Side-chain changes in a minibinder against a MarR family regulator

The target was a MarR family winged helix-turn-helix transcriptional regulator from Alphaproteobacteria, possibly a single domain of the full protein.

Target sequence: MPEALVLENAWTYKIAVLADLISRRITRTLQDVSTLNLSQWRVLAAIADRPGRTASEVVAVTPMDKGLVSRAAASLVADGLIERRASSADGRLSHLHLTPLGQATYDEILAALDLNGSTGRGRLSPAREKALLSDLSALIEAYGPR

Its binding site combined exposed backbone, a small nonpolar patch and several acidic side chains. The binder was a helical protein of 72 residues.

Starting binder sequence: SIEELLALLERYAREVEDPREKTFFANVRNYIEKLYRKFGGRAPRLHPSAFESLADSPLVREVERANRALLQ

Predicted complex (target, then binder):
Amino acid sequence: MPEALVLENAWTYKIAVLADLISRRITRTLQDVSTLNLSQWRVLAAIADRPGRTASEVVAVTPMDKGLVSRAAASLVADGLIERRASSADGRLSHLHLTPLGQATYDEILAALDLNGSTGRGRLSPAREKALLSDLSALIEAYGPR
Amino acid sequence: SIEELLALLERYAREVEDPREKTFFANVRNYIEKLYRKFGGRAPRLHPSAFESLADSPLVREVERANRALLQ
């Protein structure tokens, strides 16, 4: 067993384990405080992070394929949480925006996630968190688009 | 009560002429009903920020007050 014996030191394996643990915690919280599933939450949060994202831009920043993003966005529109606005430059593009109800829903869910530790805030010193984010961003770019 | 809030939203969605207000009341009414179906009497109340973008509307302020009344 070559490098497989060092799984505890393989950051790629640890990232997969951590993502699963965090996702399970987020899903449980969403079930307790909202009507959203994990896919809908991820799309809502991506739009809250940068209003006006297109579906393709949401795919680029989430662990979701285009089909899953499309279905989650459609559900959020039907619930009145986001709206589509046509691009003035390209009528085939739709930009996704939170409605006032969507913004309030996002804020409520984020507060619940933060309260139960799902966001990870405060688990690392500010310097260590900044270094971790920098490294994760560099690695995400190095692996490239899906 | 939740029933009174839903009735108010339904009325305002039907009666207002401003499309932004009409859409707002319809969306909020439907979403609160969805929350109520899932959680019953323990349904979370809307965060106050839902009302901020239309705070100039007297009808939106009335709904906001009704929503706040459900907290107690």

The site took in target residues L30 to T35, D79 to R85, and P100 to E108. The binder's second helix initially supplied most of the contacts, through N27, Y31, K34, K38 and F39. All structures and binding outcomes described here were predicted by computation, and none came from an assay. Each step was compared with the reference, meaning the best design up to that point.

The first step made the changes S53D+L59R+V60A. Binder S53, in the third helix, grazed target P100, while L59 and V60, in the fourth, had no lasting contact with the target. Computed binding was essentially unchanged, and the starting design remained the reference. D53 packed against P100 and the other two positions stayed uninvolved, so the closer contact brought no evident gain.

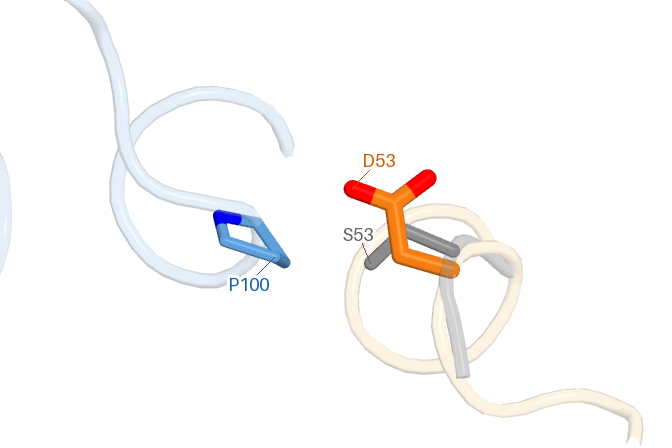
S53D beside target P100, with the old side chain in gray, the new one in orange and the target in blue. In every panel, a dashed line is a polar contact in that particular model; a bond that most other predictions lack is treated as absent in the text.

Y31W+K38E+L46W replaced three contacting residues. Binder Y31 had rested on target L81 and L101, and binder L46 on L101. K38 had hydrogen-bonded to the target backbone at Q31 and S34 while lying against T35. The variant underperformed severely in silico and was discarded. It could not be placed reliably on the target. Glutamate cannot donate lysine's hydrogen bonds, which offered one explanation, although either tryptophan might also have crowded the interface.

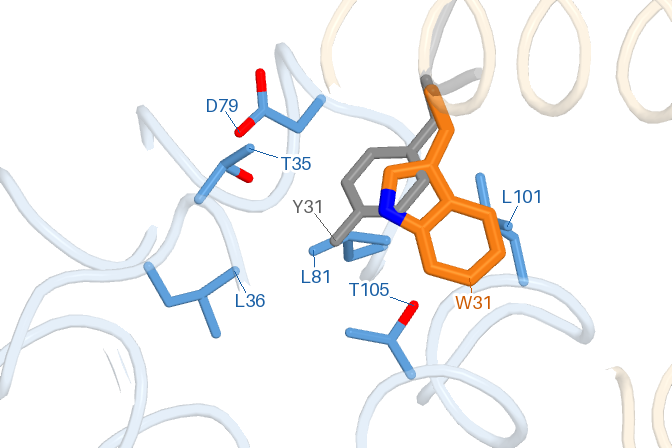
Y31W, with the variant laid onto the earlier pose, among target T35, L36, D79, L81, L101 and T105.

Y31F+K34E removed the hydroxyl from the ring on target L81 and L101 and reversed the charge of binder K34, which had packed on target T35 and formed a salt bridge with D79. Computed binding fell steeply, and neither change was kept. Again the model found no dependable binding arrangement. Repulsion between E34 and D79 was a plausible cause, but the effect of losing the hydroxyl could not be separated from it.

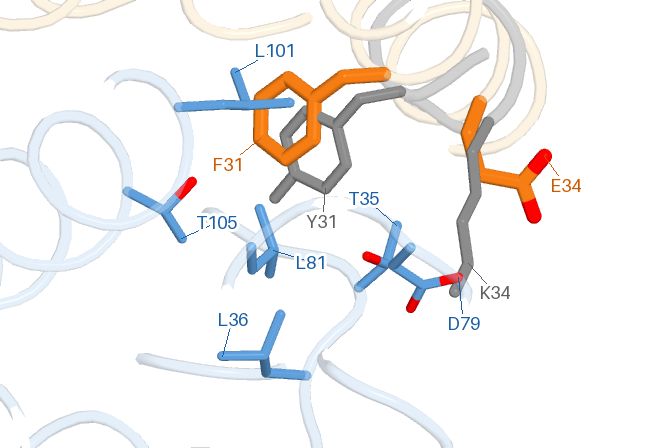
Y31F+K34E with target T35, L36, D79, L81, L101 and T105.

In F24H+L35F, both old residues had made only glancing contact, F24 with target P100 and L35 with target T35. The variant was about level with the reference and was not adopted. H24 settled against P100, and F35 against target V33 and T35. Binder R20 gained a salt bridge to target E83 but also approached the like-charged R85, so gains and costs may have cancelled.

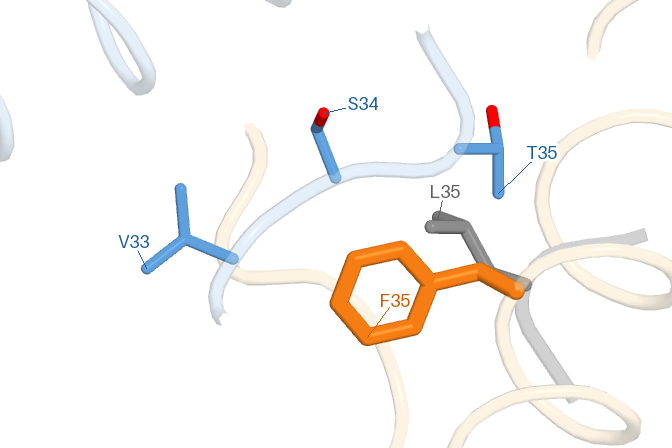
L35F beside target V33, S34 and T35.

F39L+A50Y altered binder F39, which covered target D32, V33 and S34, and A50, which just reached target P100, L101 and A104. By the model, this design was far less likely to bind, and it was set aside. No trustworthy pose emerged. Leucine may have covered too little of the surface left by the ring, or tyrosine may have been too large for position 50.

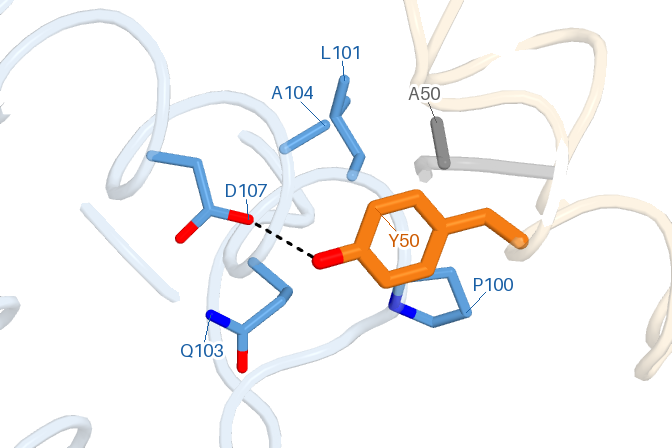
A50Y with target P100, L101, Q103, A104 and D107.

L46M+H47R+S49Y lay where a binder loop entered the third helix. L46 had packed on target L101, H47 had brushed target A104 and E108, and S49 had brushed A104 and D107. The result was inferior by the score, and the reference stood. R47 packed on E108 and made a backbone hydrogen bond with it, but M46 left L101 and Y49 only skimmed A104. The new bond apparently did not repay the lost packing.

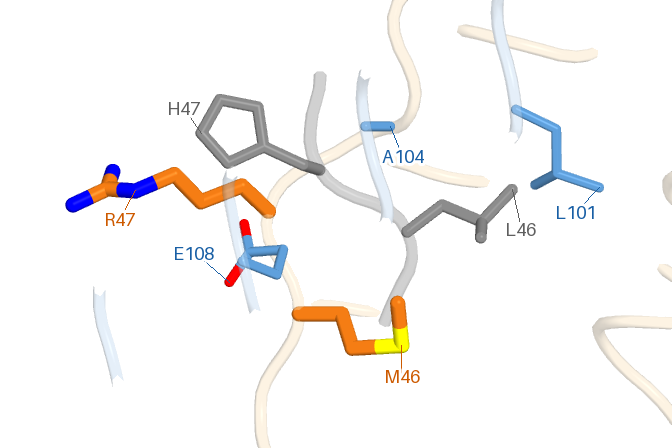
L46M+H47R with target L101, A104 and E108.

Y31H+L54Y put a smaller, more polar ring in place of the tyrosine on target L81 and L101, and replaced a loop leucine that had no steady partner. The variant outperformed the starting design in silico and became the reference. H31 retained only the contact with L101, Y54 lightly touched target P100, and binder K34 lost its packing on target D79. Histidine may have suited the partly polar surroundings, but the contacts did not explain the gain or show which change produced it.

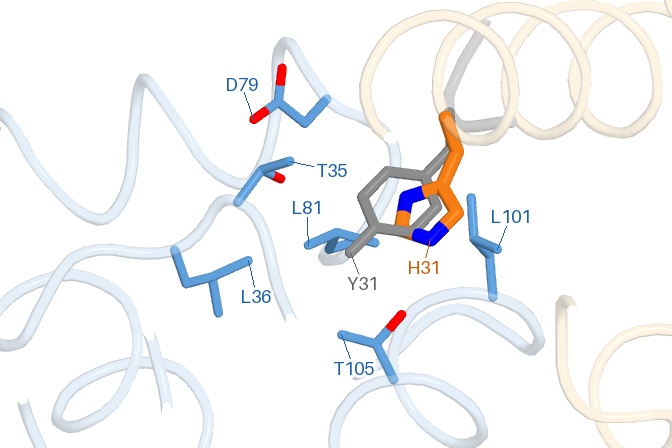
Y31H among target T35, L36, D79, L81, L101 and T105.

V28L+L35V exchanged two aliphatic residues of the second helix, where V28 had grazed target L101 and L35 had grazed target S34 and T35. The modelled interface deteriorated sharply, and the pair was dropped. Both new residues still made only marginal contact. Elsewhere, binder L46 and S53 lost their packing on target L101 and P100, while K38 and H47 gained contacts, suggesting that the binder had shifted to a less favorable seat.

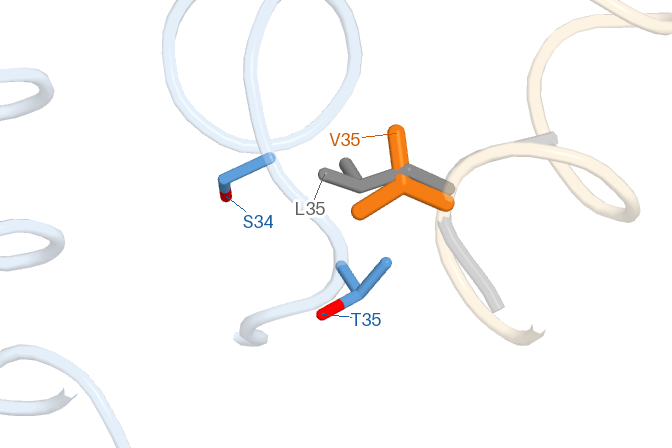
L35V beside target S34 and T35.

A50L+S53A addressed the third helix, where A50 sat loosely over target P100, L101 and A104, and S53 by now rested on P100. Computed binding went up, and both changes were carried forward. L50 packed on L101 and A104, and A53 kept the contact with P100. Binder F24 and H47 gained packing and R45 formed a salt bridge with target E108, although L46 left L101. Leucine probably filled nonpolar space that alanine had left open, though its share of the gain was not isolated.

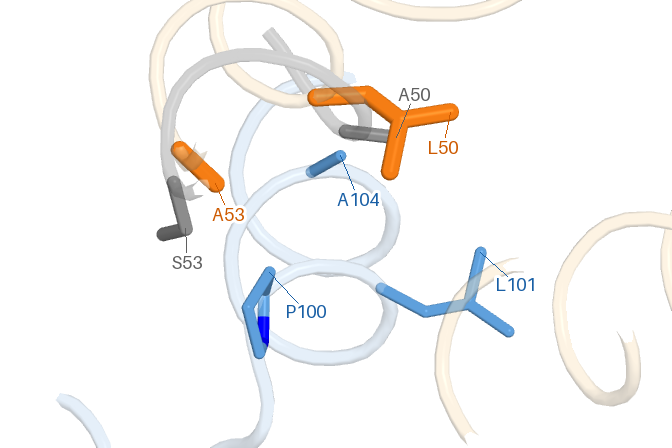
A50L+S53A with target P100, L101 and A104.

H47F+S49V made two polar residues nonpolar. In the reference, H47 lay against target A104, D107 and E108, and S49 hydrogen-bonded to D107. The variant was less likely to bind, by the model, and was not retained. F47 had no stable contact, V49 lay on E108 instead, and the salt bridge from binder R45 disappeared. This acidic end of the target helix seemed to prefer the original polar pair.

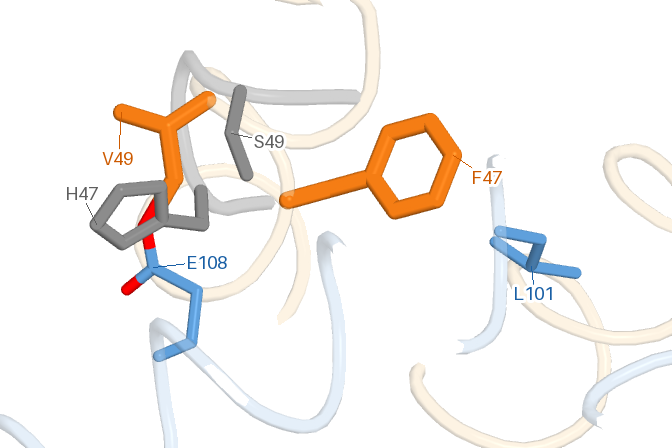
H47F+S49V near target L101 and E108, with the old binder laid onto the new pose.

A26S+A55P+N67H involved the second helix, a loop and the fourth helix, at positions without steady target contact. The design was superior by the score and became the reference. None of the new residues engaged the target, and the one added contact was packing of binder K38 on target T35. Proline might have stiffened the loop, but the contacts left the improvement largely unexplained.

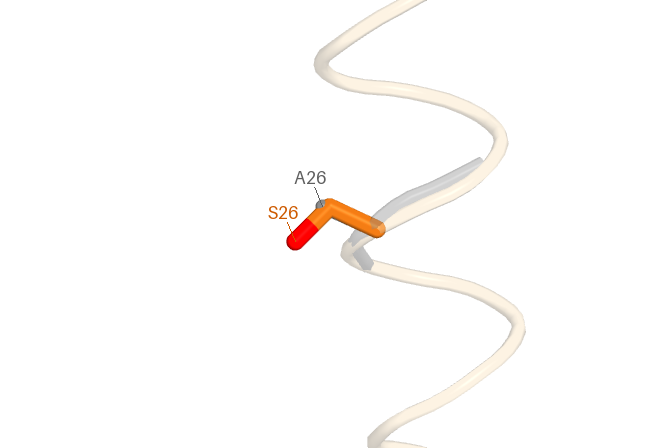
A26S, with no target residue near enough to be drawn.

F39Y+A53M added a hydroxyl to the ring covering target D32 to S34 and lengthened the side chain resting on target P100. Computed binding dropped markedly, so the reference was kept. Yet Y39 hydrogen-bonded to the target backbone from Q31 to S34, and M53 reached both P100 and Q103, while binder K38 lost its packing on T35. The cost of burying a hydroxyl or accommodating methionine may have outweighed the added contacts.

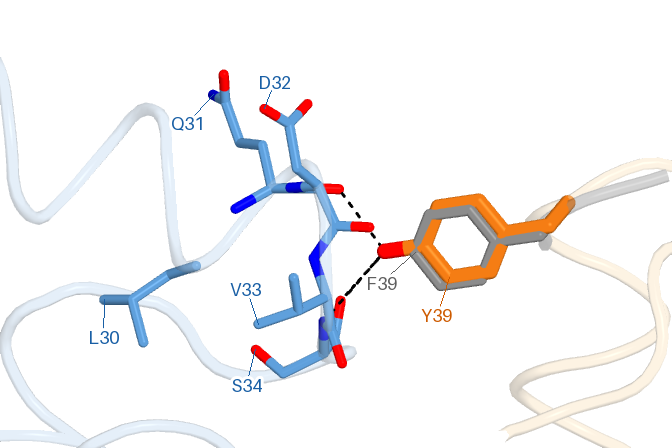
F39Y with target L30, Q31, D32, V33 and S34.

L46R+S49D introduced charges at L46, now in slight contact with target E108, and at S49, the hydrogen-bond partner of target D107. The variant was far inferior by the score and was abandoned. R46 made no more of E108 than leucine had, D49 lost contact, and packing by binder F24, L35 and H47 diminished. An aspartate facing D107 probably replaced a hydrogen bond with repulsion.

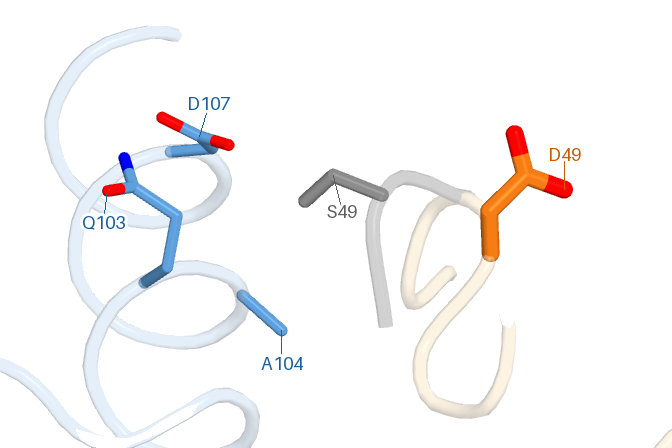
S49D near target Q103, A104 and D107.

K38R+L46H replaced the lysine that bonded to the backbone of target Q31 and S34, along with the leucine grazing target E108. The modelled interface deteriorated greatly, and both changes were rejected. R38 kept the bond to Q31 and the packing on T35 but lost the bond to S34, and H46 had no persistent contact. Lysine's geometry may thus have mattered beyond its charge, although every variant that replaced L46 had also fared worse.

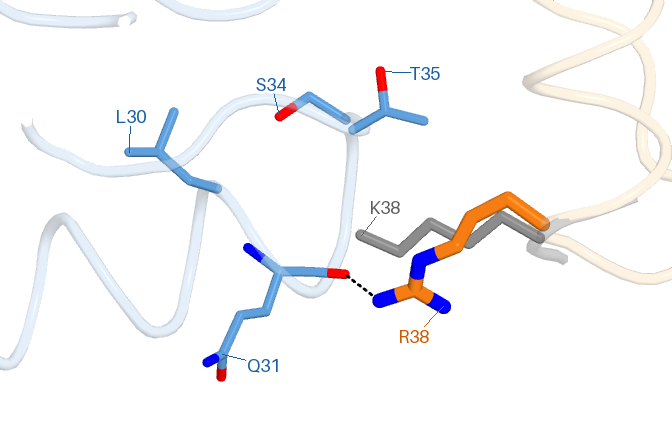
K38R with target L30, Q31, S34 and T35.

R20E+A69E reversed the charge of binder R20, which stood near the likewise positive target R85, and altered A69, which had no regular target contact. Computed binding stayed about the same, as did the reference. Neither glutamate found a steady partner, which suggested that the proximity of the two arginines had cost little.

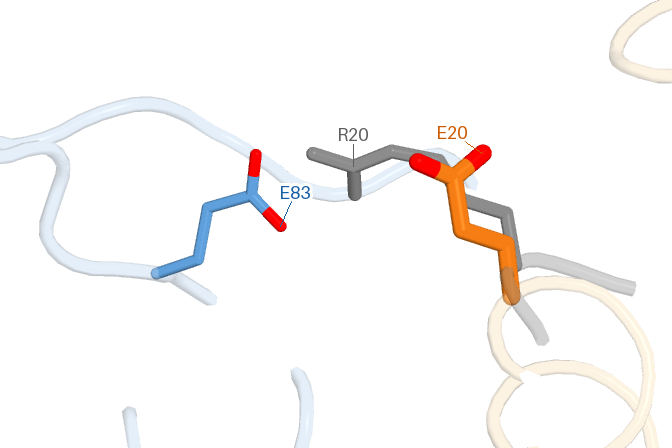
R20E near target E83.

In N27D+V28A+A53V, binder N27 had packed on target G80, V28 had grazed target L101, and A53 had rested on target P100. The variant underperformed by a wide margin in silico and was not kept. All three contacts persisted, so they did not account for the loss. A new negative charge near target D79 was one possible cause, and poorer helix packing was another.

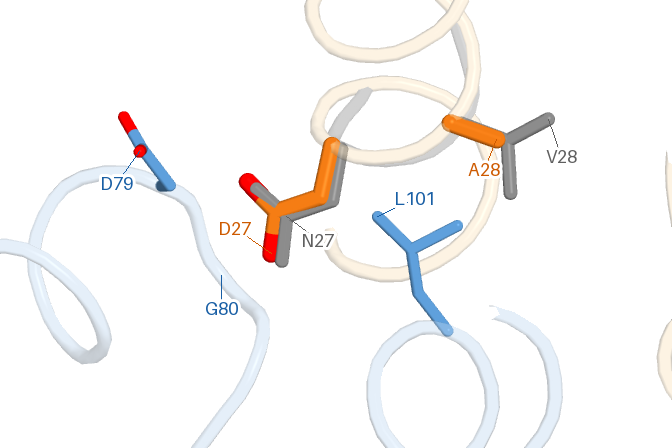
N27D+V28A with target D79, G80 and L101.

F39N+R45A removed the ring lying across target D32, V33 and S34 and shortened R45, which by then only brushed target E108. The model made this variant much less likely to bind, and the reference held. N39 kept just a faint contact with D32, while A45 remained marginal at E108. Loss of the broad aromatic surface was the likelier cause.

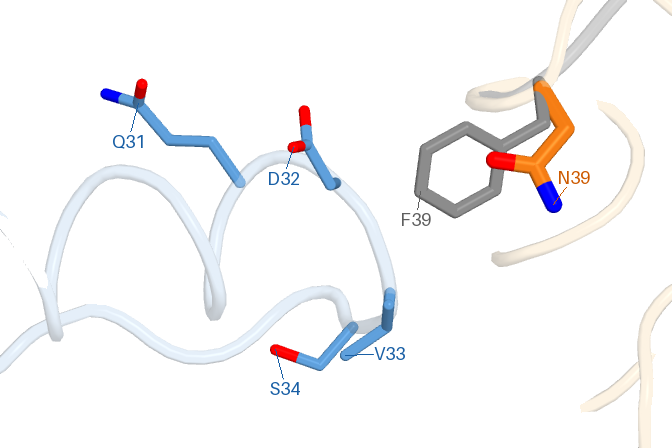
F39N with target Q31, D32, V33 and S34.

R20N+L35M neutralized the arginine near target R85 and replaced the leucine now packed on target S34. The variant was comparable by the score and did not displace the reference. N20 made no lasting contact, and M35 took over the packing on S34, consistent with a position that accepted several large nonpolar side chains.

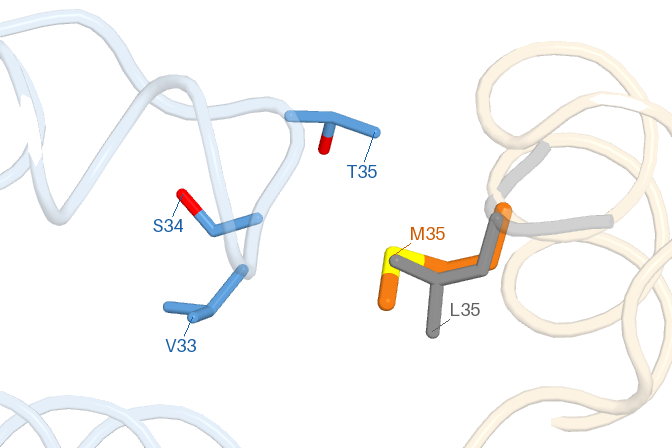
L35M beside target V33, S34 and T35.

The best design overall therefore carried A26S+Y31H+A50L+S53A+L54Y+A55P+N67H. It far outperformed the starting design in silico, and its interface was predicted with confidence.

Final binder sequence: SIEELLALLERYAREVEDPREKTFFSNVRNHIEKLYRKFGGRAPRLHPSLFEAYPDSPLVREVERAHRALLQ

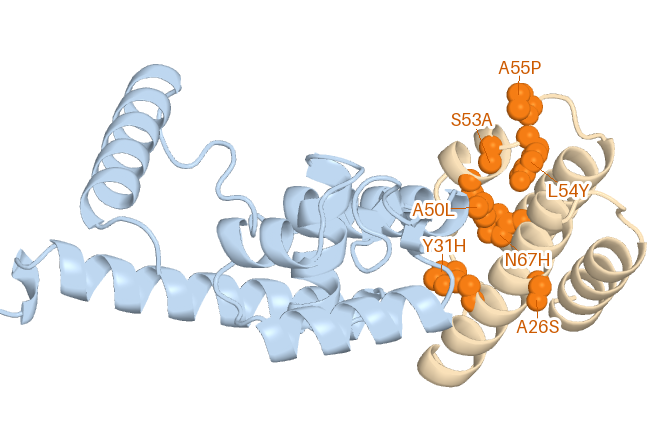
The whole final complex, with the target in pale blue, the binder in pale orange and the side chains that differ from the start as orange spheres.

For this target, the predictions favored a binder whose second helix offered K34 to the charge of target D79, K38 to the backbone of target Q31 and S34, and the plain aromatic ring of F39 to target D32 through S34. Neutral N27 lay on target G80. The target's nonpolar patch at P100, L101 and A104 was best covered by binder H31, a medium-sized leucine at 50 and a small alanine at 53, while polar H47 and S49 suited its acidic edge at D107 and E108. Binder position 35 accepted leucine, methionine or phenylalanine, and position 20 tolerated either charge or none.

Because changes always came in groups, these preferences remained inferences. The predictions disfavored designs with acidic residues at binder positions 27, 34, 38 or 49, tyrosine at 50, methionine or valine at 53, or any tested replacement of V28, K38, F39, L46, H47 or S49. Even conservative exchanges and added hydrogen bonds accompanied large losses in computed binding, so the favored course was to preserve the lysine and phenylalanine anchors and fit the nonpolar patch without overfilling it.